The target is a CpXC domain-containing protein from the Terrabacteria group.

Target sequence: MGKLRLWVMCKSCGREFDTRMRLDRKSFERGTLAANYHLCPHCGQRLTYRKADYLIQEEQPKSTITPPE

Starting minibinder sequence: SDEEEIEEVEEAFKELRKGMSEEDIKELDEIEREFLRILRRALEEGKLVNVFVQKDDNAAYLMIIVDGEKTKRKVKLKN

Predicted starting complex, target first:
Amino acid sequence: MGKLRLWVMCKSCGREFDTRMRLDRKSFERGTLAANYHLCPHCGQRLTYRKADYLIQEEQPKSTITPPE
Amino acid sequence: SDEEEIEEVEEAFKELRKGMSEEDIKELDEIEREFLRILRRALEEGKLVNVFVQKDDNAAYLMIIVDGEKTKRKVKLKN
Repeated sequence: MGKLRLWVMCKSCGREFDTRMRLDRKSFERGTLAANYHLCPHCGQRLTYRKADYLIQEEQPKSTITPPE
Repeated sequence: SDEEEIEEVEEAFKELRKGMSEEDIKELDEIEREFLRILRRALEEGKLVNVFVQKDDNAAYLMIIVDGEKTKRKVKLKN
């Protein structure tokens, strides 16, 4: 609960992709992200992104697909 | 550029030092040296890297991720 999925829009090709980085909301809001390199799966460019570049998707608890852990 | 990203990490650690005791800063500085070594190597190898730092009233929390592999460090604050 409270995990954020971080997406970006590729600075080269303009397509959205999931960076696969997951942070809880408090950490994202309070933390400093630095040297954030991500590989665009659509065009293959490895580029850096700033905290403001991230598109935030709230991860909701789902019971039907994710086993309890 | 790679150099700009290295400077960004150095600046993030500089901000963390504010309000920390001299002893805690020594510990943080060792972690910064380790993280910069890891970062420079990762950049040389063309790997994906992310650095994340945060501080609350009790501790500084630091993480570097290289191609999904996480290295975490923590400095307990005395102030």

All structures and effects described here are computed predictions, not laboratory measurements.

## Mutant 1: E8K and A12L

Each mutant is compared with the reference, the best design so far, initially the starting binder. In the binder's first helix, Glu8 touches target Ala34, hydrogen-bonds to the Ala35 backbone and forms a salt bridge with Arg50. Binder Ala12 rests against target Thr32.

The predicted effect is negative, and the mutant cannot be placed reliably on the target. Lysine may be repelled by Arg50, or leucine may crowd Thr32.

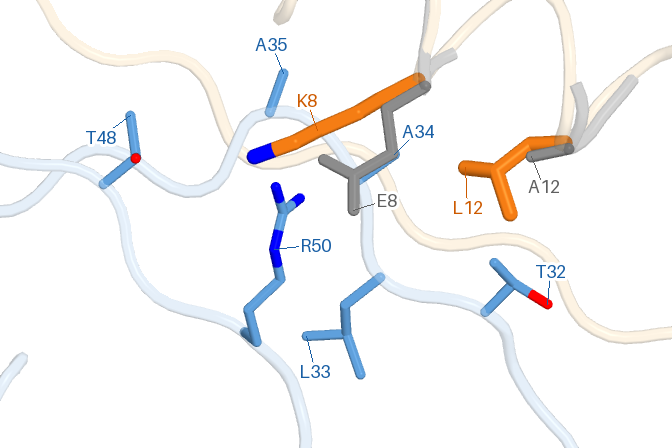
E8K and A12L overlaid on the reference pose near target Thr32, Ala34 and Arg50, with old side chains gray, new ones orange and target residues blue. Only one of the repeated predictions is pictured each time, with dashes for its possible hydrogen bonds; some don't hold up in repeat predictions, and the text doesn't count them.

## Mutant 2: L43Y

Leu43, in the binder's second helix, lies against the ring of target Tyr37.

This change has a negative predicted effect and leaves the binding arrangement uncertain. Tyrosine is larger, stiffer and more polar than leucine, so it may fit poorly beside that ring.

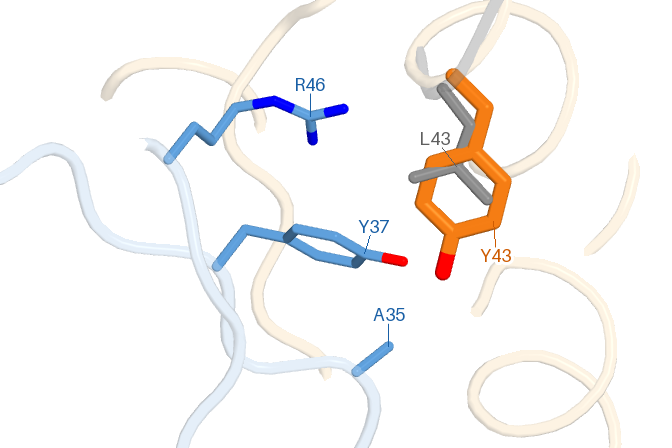
L43Y overlaid on the reference pose near target Ala35, Tyr37 and Arg46.

## Mutant 3: D2V and V49W

Binder Asp2, in the first helix, hydrogen-bonds to target Tyr37. Val49, in the binder's first strand, touches the same tyrosine and pairs with it backbone to backbone.

Together they have a negative predicted effect, with no dependable model of the complex. Valine cannot make aspartate's side-chain hydrogen bond, and tryptophan may be bulky enough to pry the strands apart.

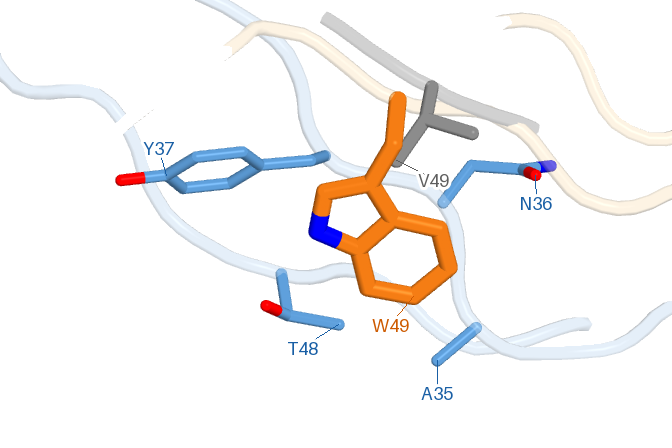
V49W with target Ala35, Asn36, Tyr37 and Thr48.

## Mutant 4: E5A and L39F

Glu5, in the binder's first helix, touches target Ala35, Tyr37 and Thr48, and hydrogen-bonds to Thr48 and the Ala35 backbone. Binder Leu39, in the second helix, also touches Ala35.

The effect is predicted to be negative, and the new contacts are unresolved. Alanine gives up both reach and polarity, while phenylalanine may overfill the space beside Ala35. Either could be responsible.

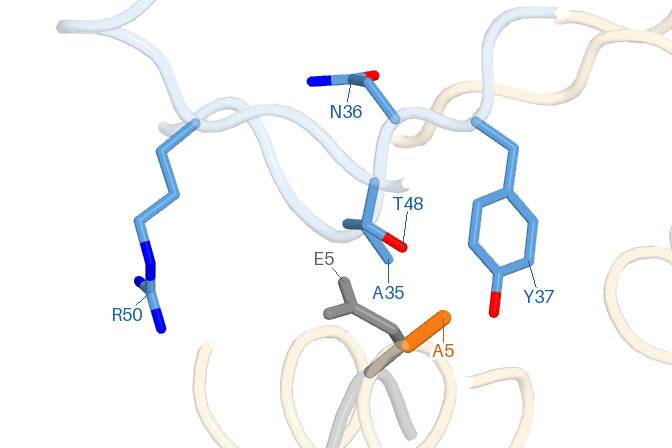
E5A with target Ala35, Tyr37, Thr48 and Arg50.

## Mutant 5: V49T and N50Q

Binder Val49 pairs with and touches target Tyr37. Its strand neighbor Asn50 contacts target Met21 and hydrogen-bonds to Asn36 and His38.

Here the predicted effect is negative, and no trustworthy placement emerges. Both changes look mild, but threonine puts a hydroxyl into a nonpolar contact, and glutamine's extra carbon may carry the amide past its partners.

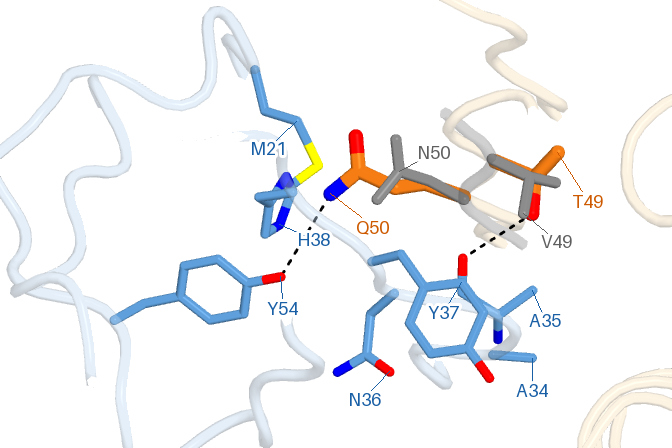
V49T and N50Q with target Met21, Asn36, Tyr37 and His38.

## Mutant 6: K47P and V51K

Lys47, in the loop before the binder's first strand, makes a backbone hydrogen bond to target Arg46. Binder Val51, within the strand, touches target Ala34 and pairs with its backbone.

The pair's predicted effect is negative, with the docking left in doubt. Proline restricts the backbone and lacks an amide hydrogen, which could disturb the loop. Lysine brings charge to a nonpolar contact and favors strands less than valine does.

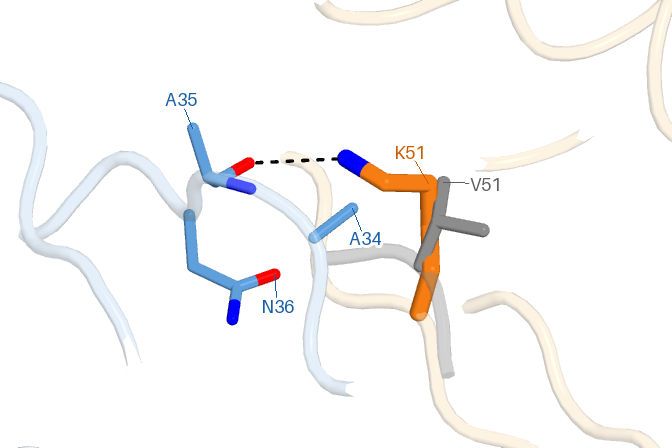
V51K with target Ala34, Ala35 and Asn36.

## Mutant 7: E5I and A12S

Both changes fall in the binder's first helix, where Glu5 sits among target Ala35, Tyr37 and Thr48, and Ala12 meets target Thr32.

A negative effect is predicted, without a reliable view of the interface. Isoleucine has no polar group to offer this partly polar site, and both new residues favor helices less than those they replace.

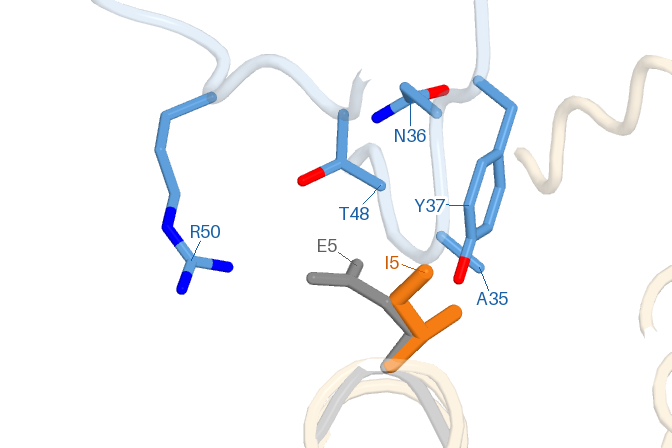
E5I overlaid on the reference pose near target Ala35, Tyr37 and Thr48.

## Mutant 8: L39F and V53G

Binder Leu39 touches target Ala35, and Val53, in the binder's first strand, pairs with the backbone of target Thr32.

The predicted effect is negative, and the binder's position becomes unclear. Glycine can still make backbone hydrogen bonds, but its flexibility may loosen the strand. L39F also appears in mutant 4, so it could contribute to both losses.

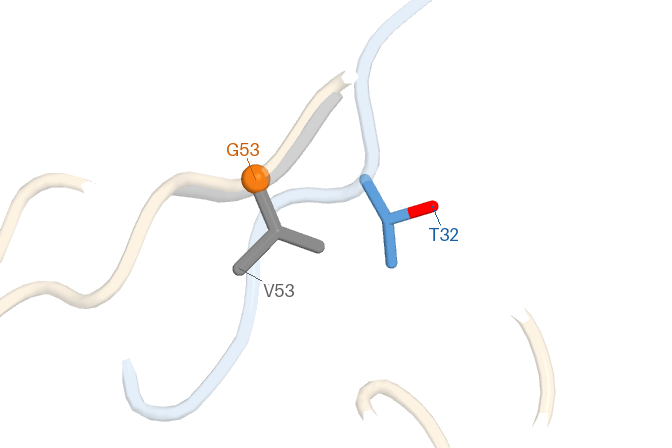
V53G overlaid on the reference pose beside target Thr32.

## Mutant 9: N50L

Binder Asn50 lies against target Met21 while hydrogen-bonding to Asn36 and His38.

On its own, the change has a negative predicted effect, and the complex is not modelled convincingly. Leucine is close to asparagine in size but has no side-chain hydrogen bonds to give, suggesting that the amide matters more than nonpolar contact with Met21.

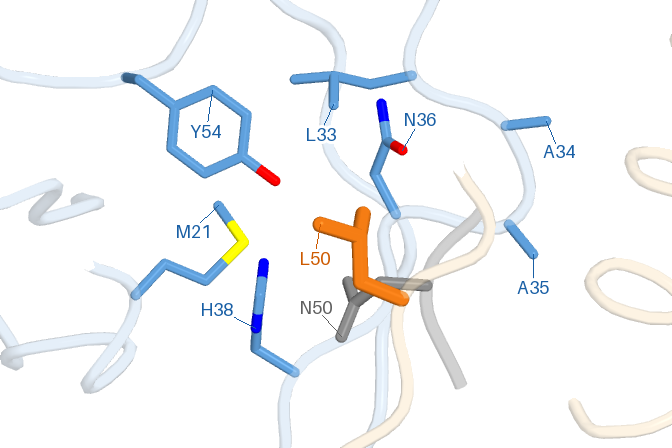
N50L with target Met21, Asn36, His38 and Tyr54.

## Mutant 10: E5R

Binder Glu5 touches target Tyr37 and hydrogen-bonds to Thr48 and the Ala35 backbone.

For this single change the predicted effect is negative, with no settled binding geometry. Arginine may be too long for the site, and its positive charge may be unwelcome near target Arg50.

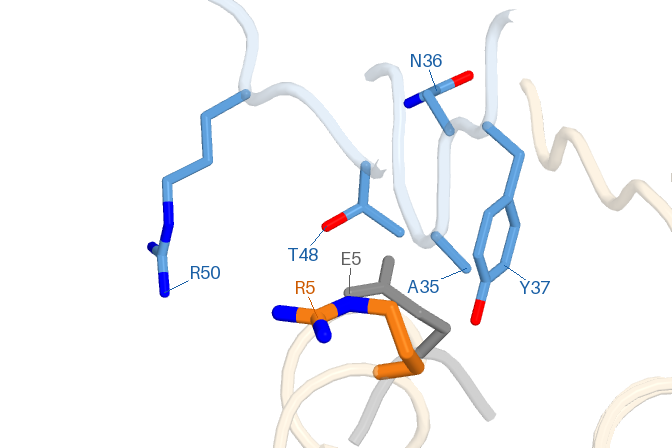
E5R with target Ala35, Tyr37, Thr48 and Arg50.

## Mutant 11: E8D and V49I

Binder Glu8 reaches target Ala34, the Ala35 backbone and Arg50, while binder Val49 pairs with and touches target Tyr37.

The combination gives a negative predicted effect and an uncertain complex. Aspartate keeps the charge but may fall short of glutamate's partners. Isoleucine adds a carbon beside Tyr37, and its share in the result cannot be separated here.

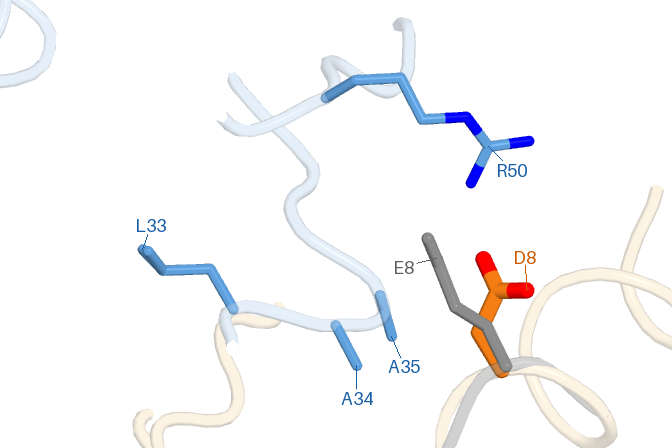
E8D overlaid on the reference pose near target Ala34, Ala35 and Arg50.

## Mutant 12: E8D and L48M

Binder Glu8 forms the salt bridge to target Arg50. Leu48, in the binder's loop, nestles against target Tyr37, His38, Leu39 and Arg46.

The predicted effect is negative, and the contacts cannot be read with confidence. E8D is shared with mutant 11, which casts suspicion on the shorter acid, although flexible methionine could also fit the loop site less well.

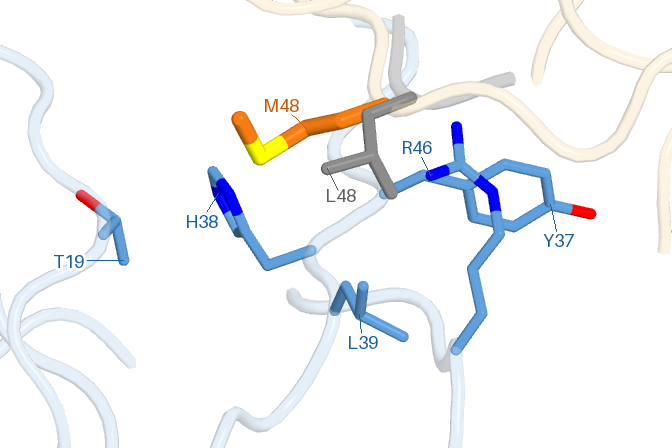
L48M with target Tyr37, His38, Leu39 and Arg46.

## Mutant 13: E5Q and L48V

Binder Glu5 contacts target Ala35, Tyr37 and Thr48, partly through hydrogen bonds. Binder Leu48 contacts target Tyr37, His38, Leu39 and Arg46.

The predicted effect is positive, and this mutant becomes the reference. Gln5 keeps the same neighbors without the hydrogen bonds, and Val48 touches only His38 and Leu39. Elsewhere, binder Asn50 gains a hydrogen bond to target Tyr54, binder Gln54 shifts from target Ser27 to Arg30 and Gly31, and binder Val51 loses its side-chain contact with Ala34.

The local contacts do not explain the gain. The binder may settle differently along the target, but neither change can be credited alone.

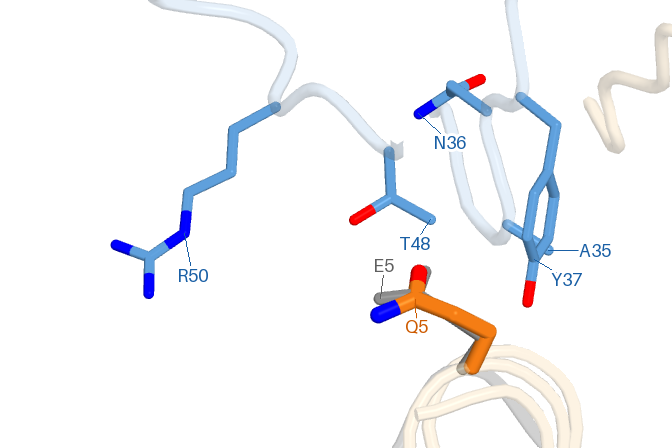
E5Q with target Ala35, Tyr37, Thr48 and Arg50.

## Mutant 14: D2G and F52L

Binder Asp2 hydrogen-bonds to target Tyr37. Phe52, in the binder's first strand, lies against target Leu23, Ser27, Gly31 and Leu33.

The predicted effect is strongly negative, and the model loses any reliable docking. Leucine probably covers this largely nonpolar patch less fully than a flat aromatic ring, while glycine removes the side chain that bonds to Tyr37.

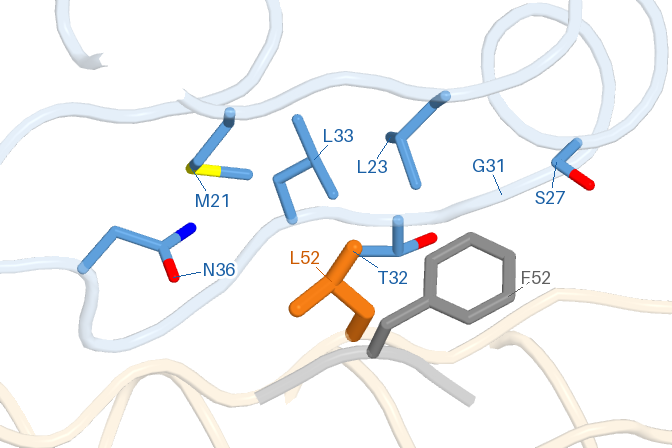
F52L with target Leu23, Ser27, Gly31 and Leu33.

## Mutant 15: V49L and F52L

Both changes lie in the binder's first strand, with Val49 against target Tyr37 and Phe52 against the patch around target Leu23 and Leu33.

A large negative effect is predicted, and the interface is left undefined. Two large losses now share F52L with different partners. That points to the missing ring, though the change is not tested alone.

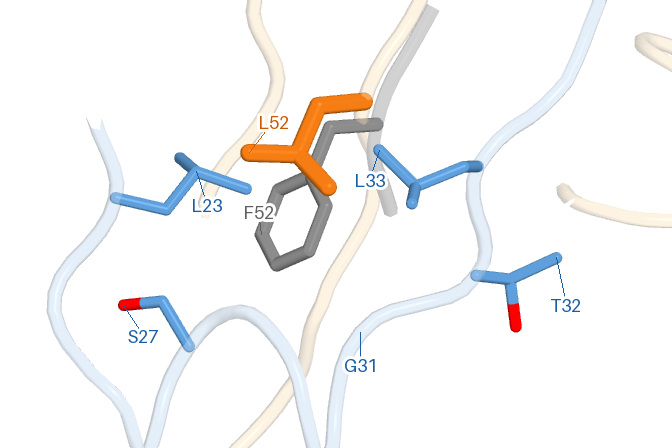
F52L with target Leu23, Ser27, Gly31, Thr32 and Leu33.

## Mutant 16: Q5S and V49I

Binder Gln5 touches target Ala35, Tyr37 and Thr48. Binder Val49 touches Tyr37 and pairs with its backbone.

These changes have a positive predicted effect, and both pass into the reference. Ser5 lets go of Thr48, stays against Ala35 and Tyr37, and adds a hydrogen bond to Tyr37. Ile49 keeps valine's contacts. Binder Val51 regains target Ala34 as binder Val9 loses it, and binder Gln54 loses target Arg30.

The new hydrogen bond or a snugger isoleucine could explain the gain. Since V49I is accommodated here, E8D looks the likelier problem in mutant 11.

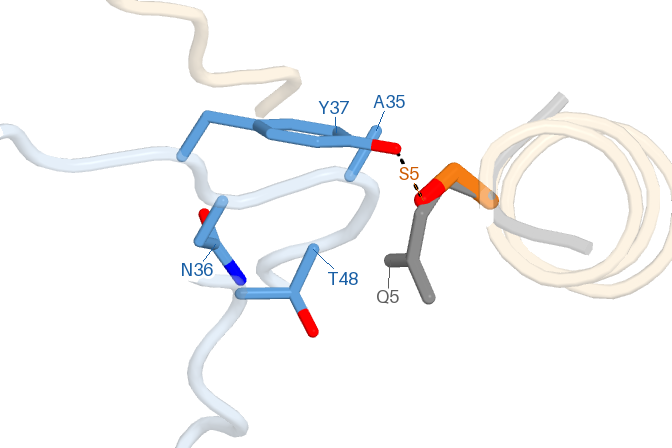
Q5S with target Ala35, Asn36, Tyr37 and Thr48.

## Mutant 17: Q54M

Gln54, in the binder's first strand, touches only target Gly31 in the current reference.

The predicted effect is strongly positive, making this the new reference. Met54 keeps Gly31 and extends to Ser27 and Arg30 on the target's helix, while binder Val51 loses its side-chain contact with Ala34. Flexible, nonpolar methionine can probably lie along this surface, including the carbon chain of Arg30, without the cost of burying an unpaired amide.

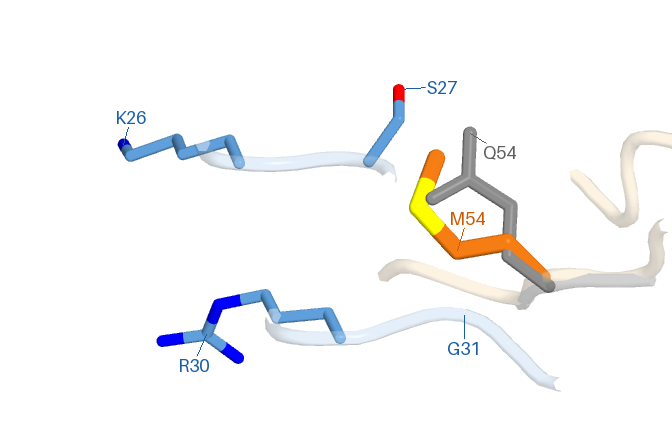
Q54M with target Lys26, Ser27, Arg30 and Gly31.

## Mutant 18: I49L

Binder Ile49 rests against target Tyr37 and pairs with its backbone.

The predicted effect is essentially neutral, so the reference keeps isoleucine. Leu49 preserves both interactions, though binder Leu39 loses touch with target Ala35. The site seems to accept either aliphatic shape, which further implicates F52L in mutant 15.

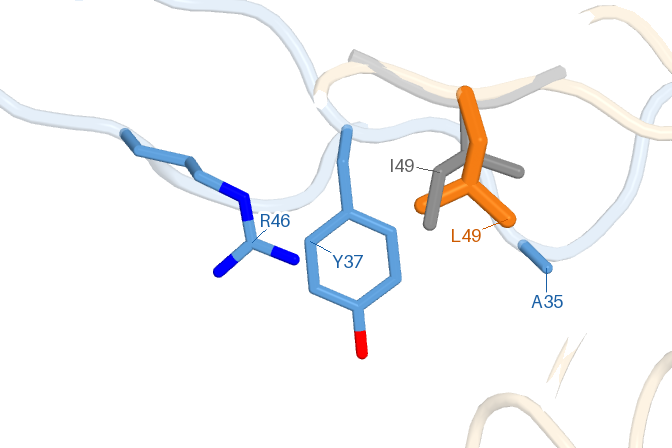
I49L with target Ala35, Tyr37 and Arg46.

## Mutant 19: A12R and N50F

Binder Ala12 now only grazes target Thr32. Binder Asn50 touches target Met21 and hydrogen-bonds to Asn36, His38 and Tyr54.

The effect is predicted to be strongly negative, with no credible placement of the binder. Phenylalanine removes the hydrogen-bonding amide and adds bulk, consistent with the loss seen for N50L. Arginine may also crowd Thr32.

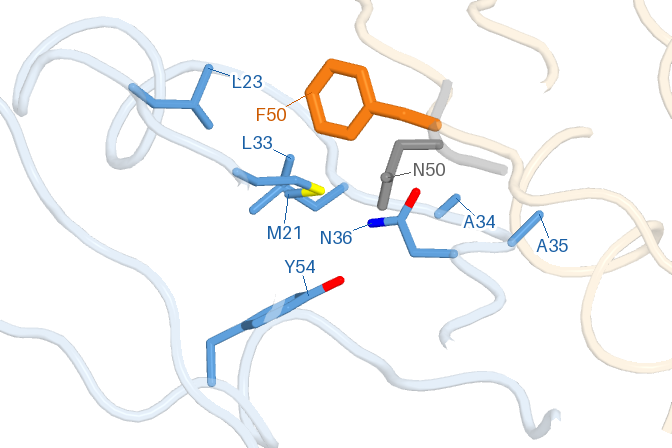
N50F with target Met21, Leu33, Asn36 and Tyr54.

## What the predictions favor

The best design is mutant 17, which differs from the start by E5S, L48V, V49I and Q54M. It is predicted to be far better than the starting binder, and its interface is modelled with confidence.

Final sequence: SDEESIEEVEEAFKELRKGMSEEDIKELDEIEREFLRILRRALEEGKVINVFVMKDDNAAYLMIIVDGEKTKRKVKLKN

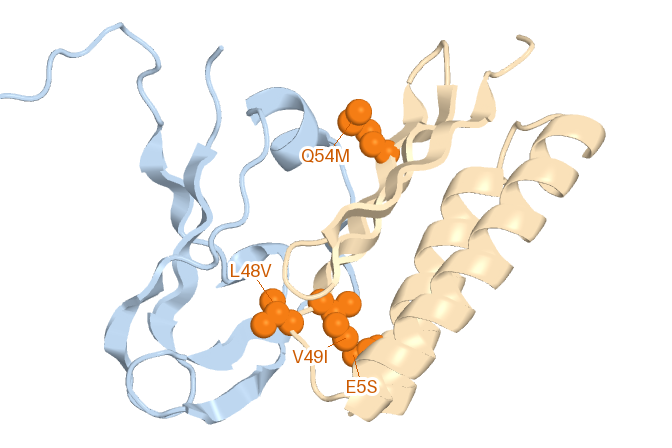
The final complex, with the target pale blue, the binder pale orange and side chains that differ from the start as orange spheres.

The predictions favor a binder strand whose positions 49, 51 and 53 pair with the backbones of target Tyr37, Ala34 and Thr32. Medium aliphatic residues suit it: isoleucine or leucine at 49, and valine at 51 and 53. The alternating positions supply the side-chain fit. Asn50 bonds to target Asn36, His38 and Tyr54, Phe52 covers the patch at Leu23 and Leu33, and Met54 lies along Ser27, Arg30 and Gly31, giving the clearest single gain.

Around the strand, the favored binder has a neutral polar residue at 5, with serine in the best design, and valine at 48 against target His38, although both arrive in paired changes. It keeps Asp2 and Leu43 against target Tyr37, Glu8 and Leu39 against Ala35, and a small alanine at 12.

Single changes argue against arginine at binder position 5, tyrosine at 43 and leucine at 50. Paired changes suggest, less firmly, avoiding any other replacement of Asn50, loss of the Phe52 ring, a shortened or charge-reversed Glu8, aromatic bulk at 39 or 49, and proline, lysine or glycine at 47, 51 and 53, respectively.